Side-chain substitutions in a minibinder against a PemK/MazF family toxin

The target is a PemK/MazF family toxin from a type II toxin-antitoxin system of Caulobacteraceae.

Target sequence: MSSNGKPKLEWWPSGTIPAPLSIVWCAFPDHIAPEKPGPKSRPALVLGVRYASDPPDGTHLVRVVYGTSNLKTGQRPHDFIIGNFATRLICRLPQATRFDLDKVLWLPWAAPYFVAREGQQTPVISVLPQSEQQDFAWHMGYREQLGLNEHLKSC

Starting minibinder sequence: FSSRPVTRREVLNIGLFLQMLQEKYKDAPDSPDGRAVKNLSDGIMAATIRGEPRTFRKLKSEVYRRFL

Here is the predicted structure of the unmutated complex.
Amino acid sequence: MSSNGKPKLEWWPSGTIPAPLSIVWCAFPDHIAPEKPGPKSRPALVLGVRYASDPPDGTHLVRVVYGTSNLKTGQRPHDFIIGNFATRLICRLPQATRFDLDKVLWLPWAAPYFVAREGQQTPVISVLPQSEQQDFAWHMGYREQLGLNEHLKSC
Amino acid sequence: FSSRPVTRREVLNIGLFLQMLQEKYKDAPDSPDGRAVKNLSDGIMAATIRGEPRTFRKLKSEVYRRFL
Repeated sequence: MSSNGKPKLEWWPSGTIPAPLSIVWCAFPDHIAPEKPGPKSRPALVLGVRYASDPPDGTHLVRVVYGTSNLKTGQRPHDFIIGNFATRLICRLPQATRFDLDKVLWLPWAAPYFVAREGQQTPVISVLPQSEQQDFAWHMGYREQLGLNEHLKSC
Repeated sequence: FSSRPVTRREVLNIGLFLQMLQEKYKDAPDSPDGRAVKNLSDGIMAATIRGEPRTFRKLKSEVYRRFL
């Protein structure tokens, strides 16, 4: 990071901010050390974007959902899973991926939290196809009926 | 093979075909055809991630030639 021991942010420009329901390459923080980028980058699903400052200065925060290839700890009605090969190919996900909607953070749209995967110009990997966006919306509605989205309403 | 970016339709079509092949050979993954489906699927995924249209189309052609 920087010579003074704190992570130095290299903000991505406003023109690169991801669309909602993009998949991005994210060093998602460990819950034990939430103020630091995580040890490795992983897929994360974008829920939203907001200004990082008031007044706006061209920097943004991005709200992302933790993605993991570990499907064994997930529960289908509570997690959003992209598993079939055709969808994974469109989404550029080499493994079946579970998005844990209980692990959601606002992170600076900046290195080192978001870096481009090799061959990409921004941290954006893909955007969910229309059919998967519809499935996601249905899934979120189901979670809402179960009262599972309370953590998403406070920010 | 063309160097134009692969289209969404190309990606979807080969993805669905490979998905069907993966199901067809799921109980024989170590057969010659089962291994070929895995290798071609991995190659198509890598080419898609890396944005390599010529490699993508070469592998797509190999899938169709072998299995269509």

Nothing here has been measured at the bench: the structures and all effects on binding are computed predictions.

The first mutant changes binder Ile49 to Ser, and it is predicted to behave as a weaker binder than the starting design. Ile49, in the binder's second helix, rests against the target loop residues Arg92 and Pro94. Serine only grazes them and target Arg117, while binder Gln19 loses its contact with target Asn84, and binder Met45 its contact with target Leu93. A small polar side chain probably covers this loop too poorly. The starting sequence remains the working design, the best so far and the basis for the next mutant.

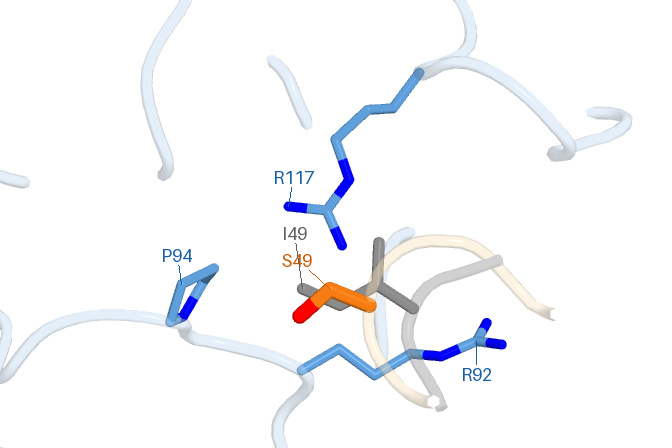
Binder Ile49 to Ser, with the old side chain in gray, the new one in orange, and target Arg92, Pro94 and Arg117 in blue. Dashes in these pictures mark polar contacts in a single prediction; the text goes by what most predictions agree on, which may be fewer bonds.

Where Ile49 is changed to Lys instead, the binder's predicted affinity falls steeply. No reliable bound arrangement emerges, so the new contacts are unknown. One reasonable inference is that a positive charge is unwelcome near target Arg92 and Arg117, where isoleucine offers plain hydrocarbon.

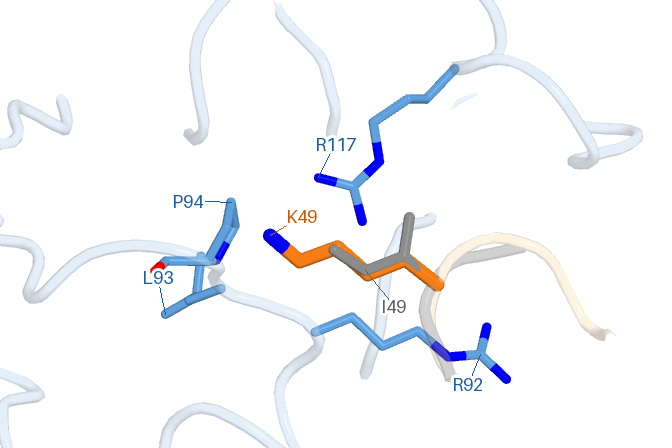
Binder Ile49 to Lys, overlaid on the working design's pose, with target Arg92, Leu93, Pro94 and Arg117.

With binder Met45 to Gly, the modelled complex seems far more loosely bound. Methionine reaches from the second helix across target Arg88, Leu89, Leu93 and Pro94, and without it the binder cannot be placed with confidence. Glycine removes the whole side chain and also favors helices poorly, so both lost packing and a less stable helix may contribute.

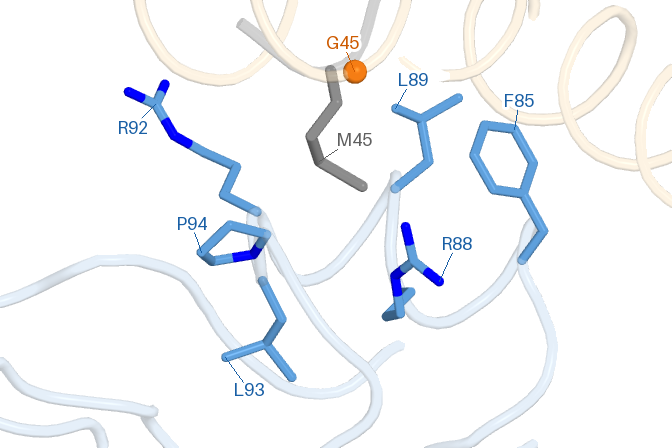
Binder Met45 to Gly, with target Phe85, Arg88, Leu89, Arg92, Leu93 and Pro94.

The mutant carrying Leu18 to Arg, in the binder's first helix, is predicted to be a severely compromised binder. Leucine lies against the ring of target Phe85, whereas the arginine mutant has no well-defined docking position. Its long, positively charged side chain may be hard to accommodate with target Arg88 in the neighborhood.

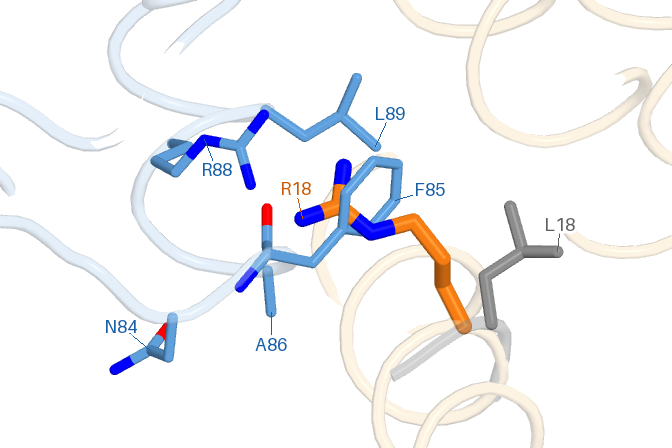
Binder Leu18 to Arg, overlaid on the working design's pose, with target Asn84, Phe85, Ala86, Arg88 and Leu89.

Where binder Ile49 is changed to Leu, the computed affinity climbs. Leucine keeps the packing against target Arg92 and Pro94, and a backbone hydrogen bond now links this position to Arg92. The two side chains are equal in size but branch differently, which may let the helix settle against the loop in a subtly different way. Leu49 enters the working design.

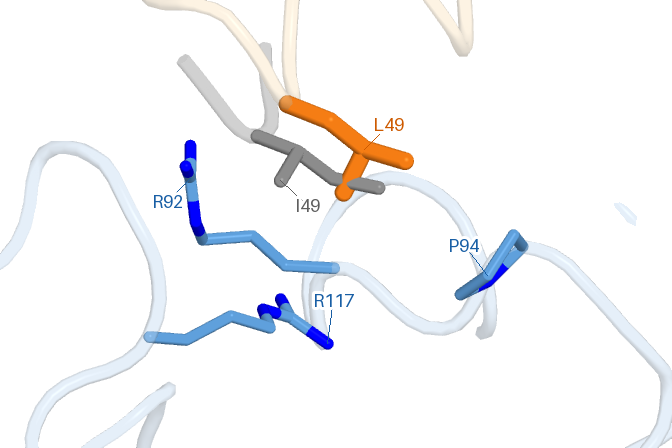
Binder Ile49 to Leu, beside target Arg92, Pro94 and Arg117.

With binder Leu49 to Gln, the predicted complex seems much more loosely bound. Glutamine still meets target Pro94 but gives up both the packing and the hydrogen bond with Arg92. A new contact between binder Met45 and target Phe85 does not make up the difference. Taken with serine and lysine, this suggests that the position needs a nonpolar side chain.

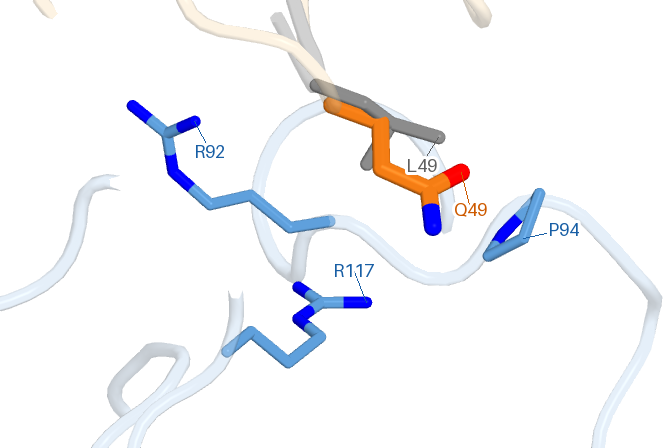
Binder Leu49 to Gln, beside target Arg92, Pro94 and Arg117.

Changing binder Leu12 to Pro gives what is expected to be a greatly weakened binder. Leucine leans on target Ile90, but proline makes no lasting contact, and the neighboring binder Val11 also loses its hold on target Leu89 and Ile90. Proline lacks the backbone amide hydrogen that a helix uses, so distortion of the first helix could explain why the damage spreads.

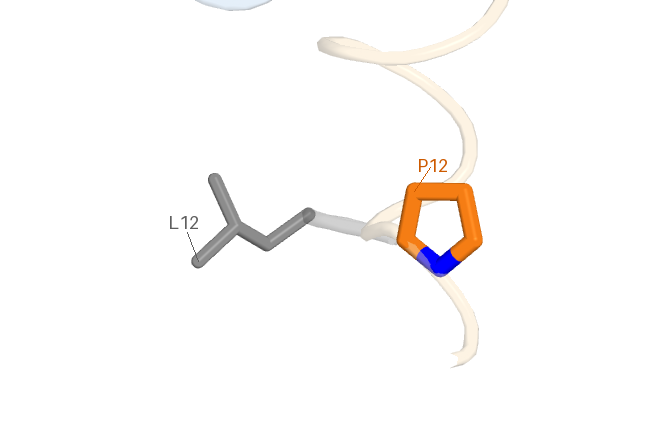
Binder Leu12 to Pro, with the earlier binder overlaid on the mutant's pose and no target residue near enough to draw.

Where binder Leu18 is changed to Asn, the predicted affinity is essentially preserved. Asparagine sits against target Phe85 as leucine does. This contact apparently tolerates a compact, neutral polar group, so polarity alone is unlikely to explain the arginine result. With no clear gain, the working design keeps Leu18.

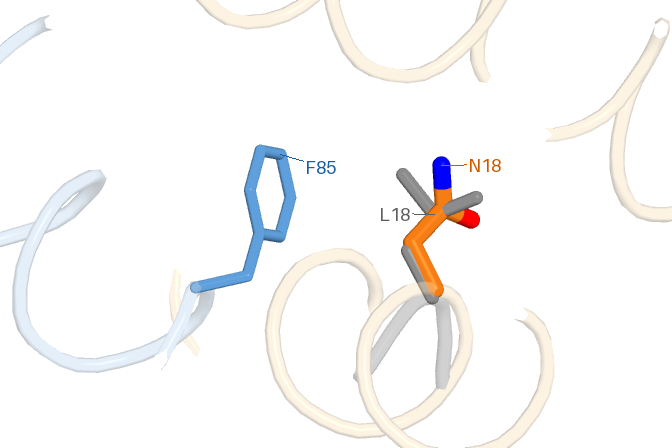
Binder Leu18 to Asn, next to target Phe85.

With binder Gly15 to Tyr, the computed complex seems far less tightly bound. Gly15, in the first helix, lightly brushes target Phe85, Ala86 and Leu89, and the tyrosine mutant yields no trustworthy pose. Having no side chain, glycine lets helices approach closely, and a bulky ring here would probably force binder and target apart.

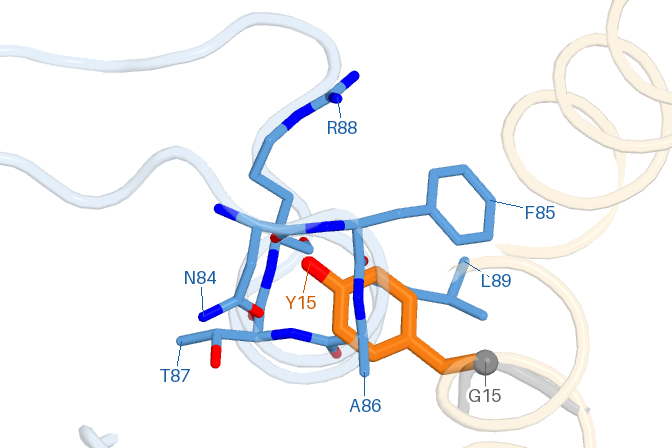
Binder Gly15 to Tyr, overlaid on the working design's pose, with target residues Asn84 through Leu89.

The mutant with binder Arg8 to Lys behaves, in prediction, as a much poorer binder. Arg8, early in the first helix, only skims target Ile90 and Pro129. In the mutant the binder docks differently, with lysine against target Trp138 and Asp135 and forming a salt bridge to the latter. Why so conservative a substitution shifts the pose is unclear, but a new salt bridge evidently does not guarantee a better design.

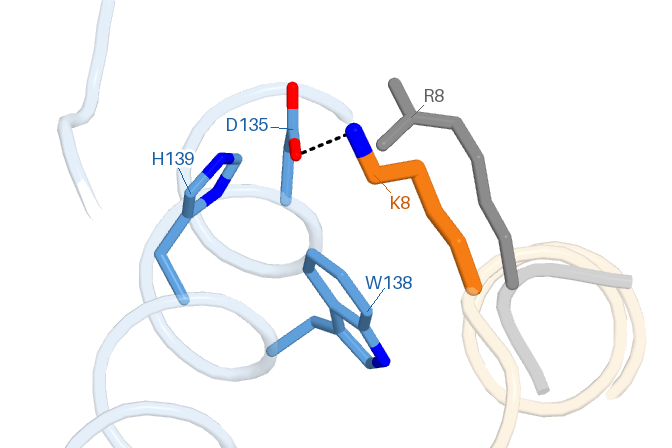
Binder Arg8 to Lys, with the earlier binder overlaid on the mutant's pose, beside target Asp135, Trp138 and His139.

Where binder Gly15 is changed to Pro, the modelled affinity drops sharply. Glycine's close approach to target Phe85, Ala86 and Leu89 gives way to an uncertain placement of the whole binder. Proline is much smaller than tyrosine, but it still adds bulk where room appears scarce, and it may also kink the helix.

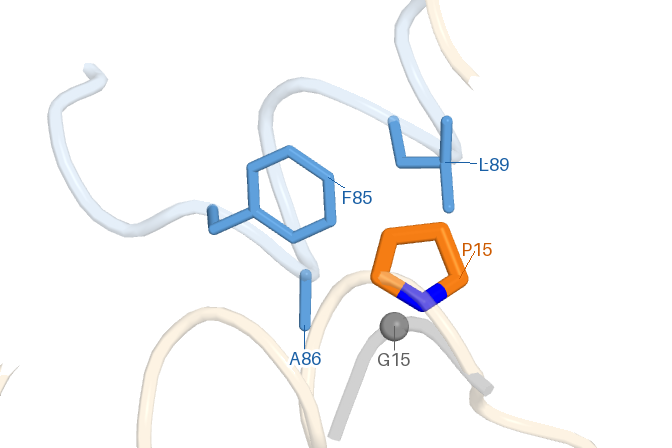
Binder Gly15 to Pro, overlaid on the working design's pose, with target Phe85, Ala86 and Leu89.

With binder Arg8 to Glu, the predicted complex seems more tightly bound. Glutamate makes the same glancing contact with target Ile90 and Pro129 as arginine, so the contacts do not explain the gain. A negative charge might suit the arginine-bearing target surface, or stabilize the start of the binder's helix, but both ideas are conjecture. Glu8 joins Leu49 in the working design.

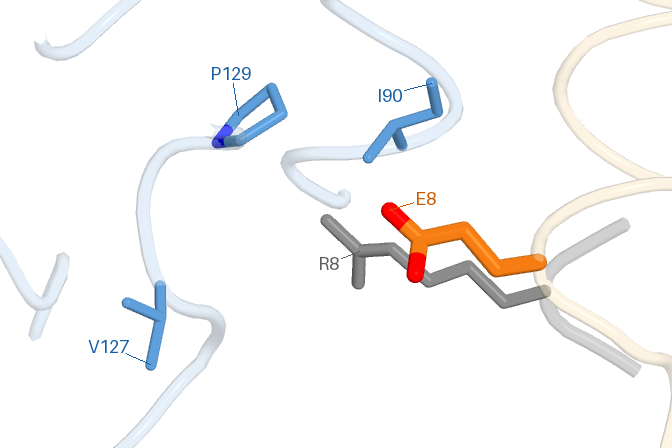
Binder Arg8 to Glu, with target Ile90, Val127 and Pro129.

The mutant with Leu16 to Phe, in the binder's first helix, is predicted to bind about as well as the working design. Either side chain rests on target Ala86. The larger ring finds no further partner, which may be why it brings no benefit, and Leu16 stays.

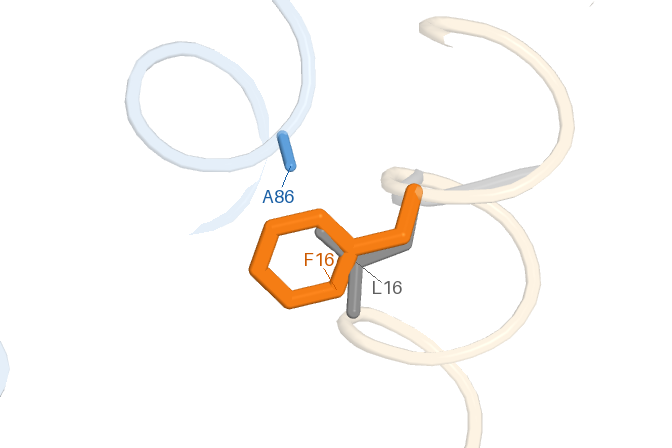
Binder Leu16 to Phe, next to target Ala86.

Where Ile44 in the binder's second helix is changed to Met, the expected affinity holds roughly steady. Both residues contact target Leu89, suggesting that a flexible nonpolar chain can serve here as well as a branched one. The working design retains Ile44.

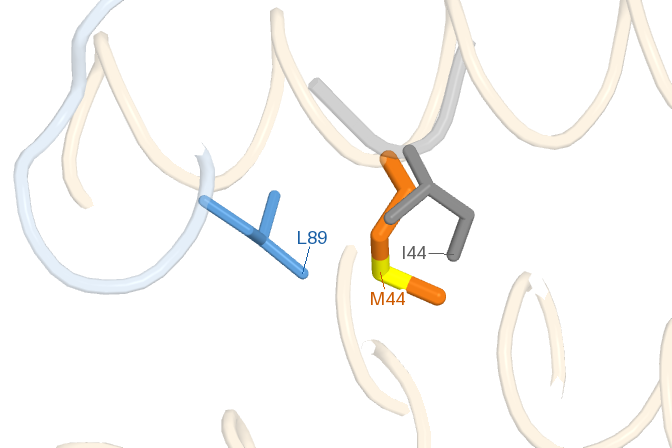
Binder Ile44 to Met, next to target Leu89.

With binder Val11 to Arg, the modelled complex seems more loosely bound. Valine, in the first helix, nestles against target Leu89 and Ile90. Arginine gives up that packing and brings its positive charge close to target Arg92, while binder Leu12 loses touch with target Ile90. Repulsion and the loss of hydrophobic contact probably act together.

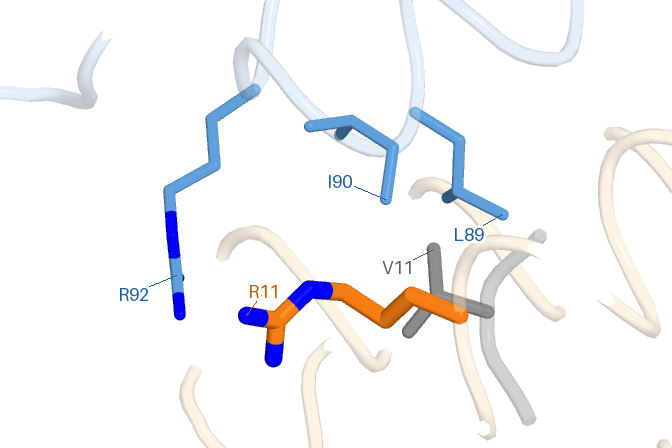
Binder Val11 to Arg, with target Leu89, Ile90 and Arg92.

Changing Gln19 to Tyr, further along the same binder helix, produces a binder predicted to be weaker. Glutamine lies against target Asn84 and hydrogen bonds to the backbone of target Phe85 and Ala86. Tyrosine keeps the Asn84 contact but not the hydrogen bonds. Backbone groups at the start of a helix often lack partners, and the glutamine amide seems to satisfy them in a way that the rigid ring cannot.

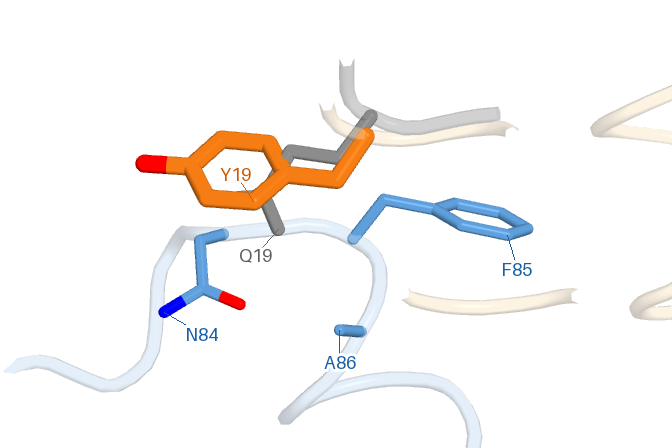
Binder Gln19 to Tyr, with target Asn84, Phe85 and Ala86.

Where binder Leu49 is changed back to Ile, now with Glu8 present, the predicted affinity rises. Both side chains lie against target Arg92 and Pro94, but leucine no longer shows its backbone hydrogen bond in this background, and with isoleucine, binder Thr48 gains a contact with target Arg92. The order of the two isomers is thus reversed, which may reflect either the changed sequence context or uncertainty in the predictions. The working design takes Ile49 and keeps Glu8.

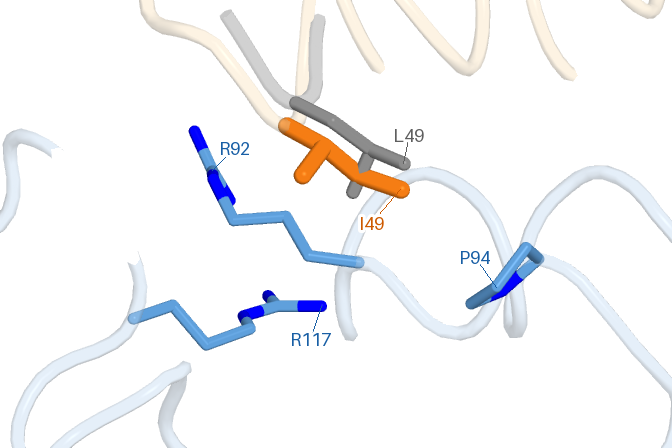
Binder Leu49 to Ile, beside target Arg92, Pro94 and Arg117.

With binder Leu18 to Tyr, the computed complex seems about as tightly bound as before. Tyrosine maintains the contact with target Phe85. Binder Ile44 trades target Leu89 for Phe85, and binder Thr48 gains a backbone hydrogen bond with target Arg92. These adjustments appear to bring no net advantage, so Leu18 is kept.

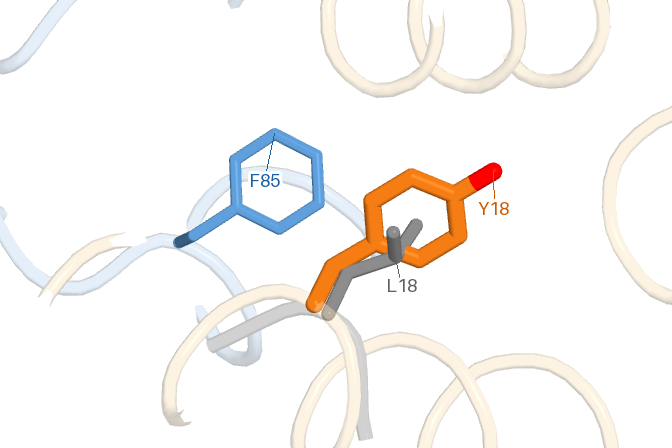
Binder Leu18 to Tyr, next to target Phe85.

The best design overall differs from the start only by Arg8 to Glu, since position 49 has returned to isoleucine. It is predicted to bind far better than the starting design, and its interface is modelled with confidence. The contacts, nearly unchanged apart from binder Thr48 reaching target Arg92, do not readily account for so large a gain.

Final sequence: FSSRPVTEREVLNIGLFLQMLQEKYKDAPDSPDGRAVKNLSDGIMAATIRGEPRTFRKLKSEVYRRFL

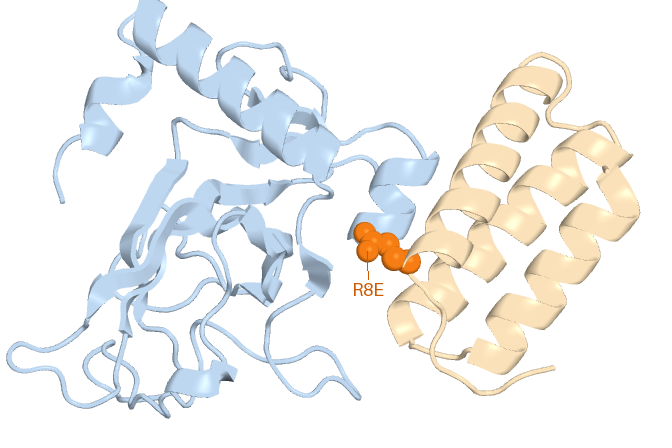
The final complex, with the target in pale blue, the binder in pale orange and the substituted side chain, Glu8, as orange spheres.

For this target, the predictions favor a largely nonpolar face, built from two binder helices, that covers the target helix from Phe85 to Ile90 and the loop from Arg92 to Pro94. On the binder's first helix, they favor hydrophobic Val11 and Leu12 at the patch formed by target Leu89 and Ile90, glycine at position 15 for close approach, and glutamine at position 19 to hydrogen bond to the target backbone. On the second helix, they favor the long nonpolar Met45 and a branched hydrocarbon at position 49, preferably isoleucine when Glu8 is present. Binder Gln22, Ser41 and Thr48 also touch the target, but their preferences are untested.

There is more latitude at binder position 16 (Leu or Phe), position 44 (Ile or Met) and position 18 (Leu, Asn or Tyr), while at the rim, position 8 does better with glutamate than with arginine or lysine. The predictions argue against positive charge at binder positions 11, 18 and 49, polar side chains at 49, proline at 12 or 15, tyrosine at 15 or 19, and removal of the side chain at 45.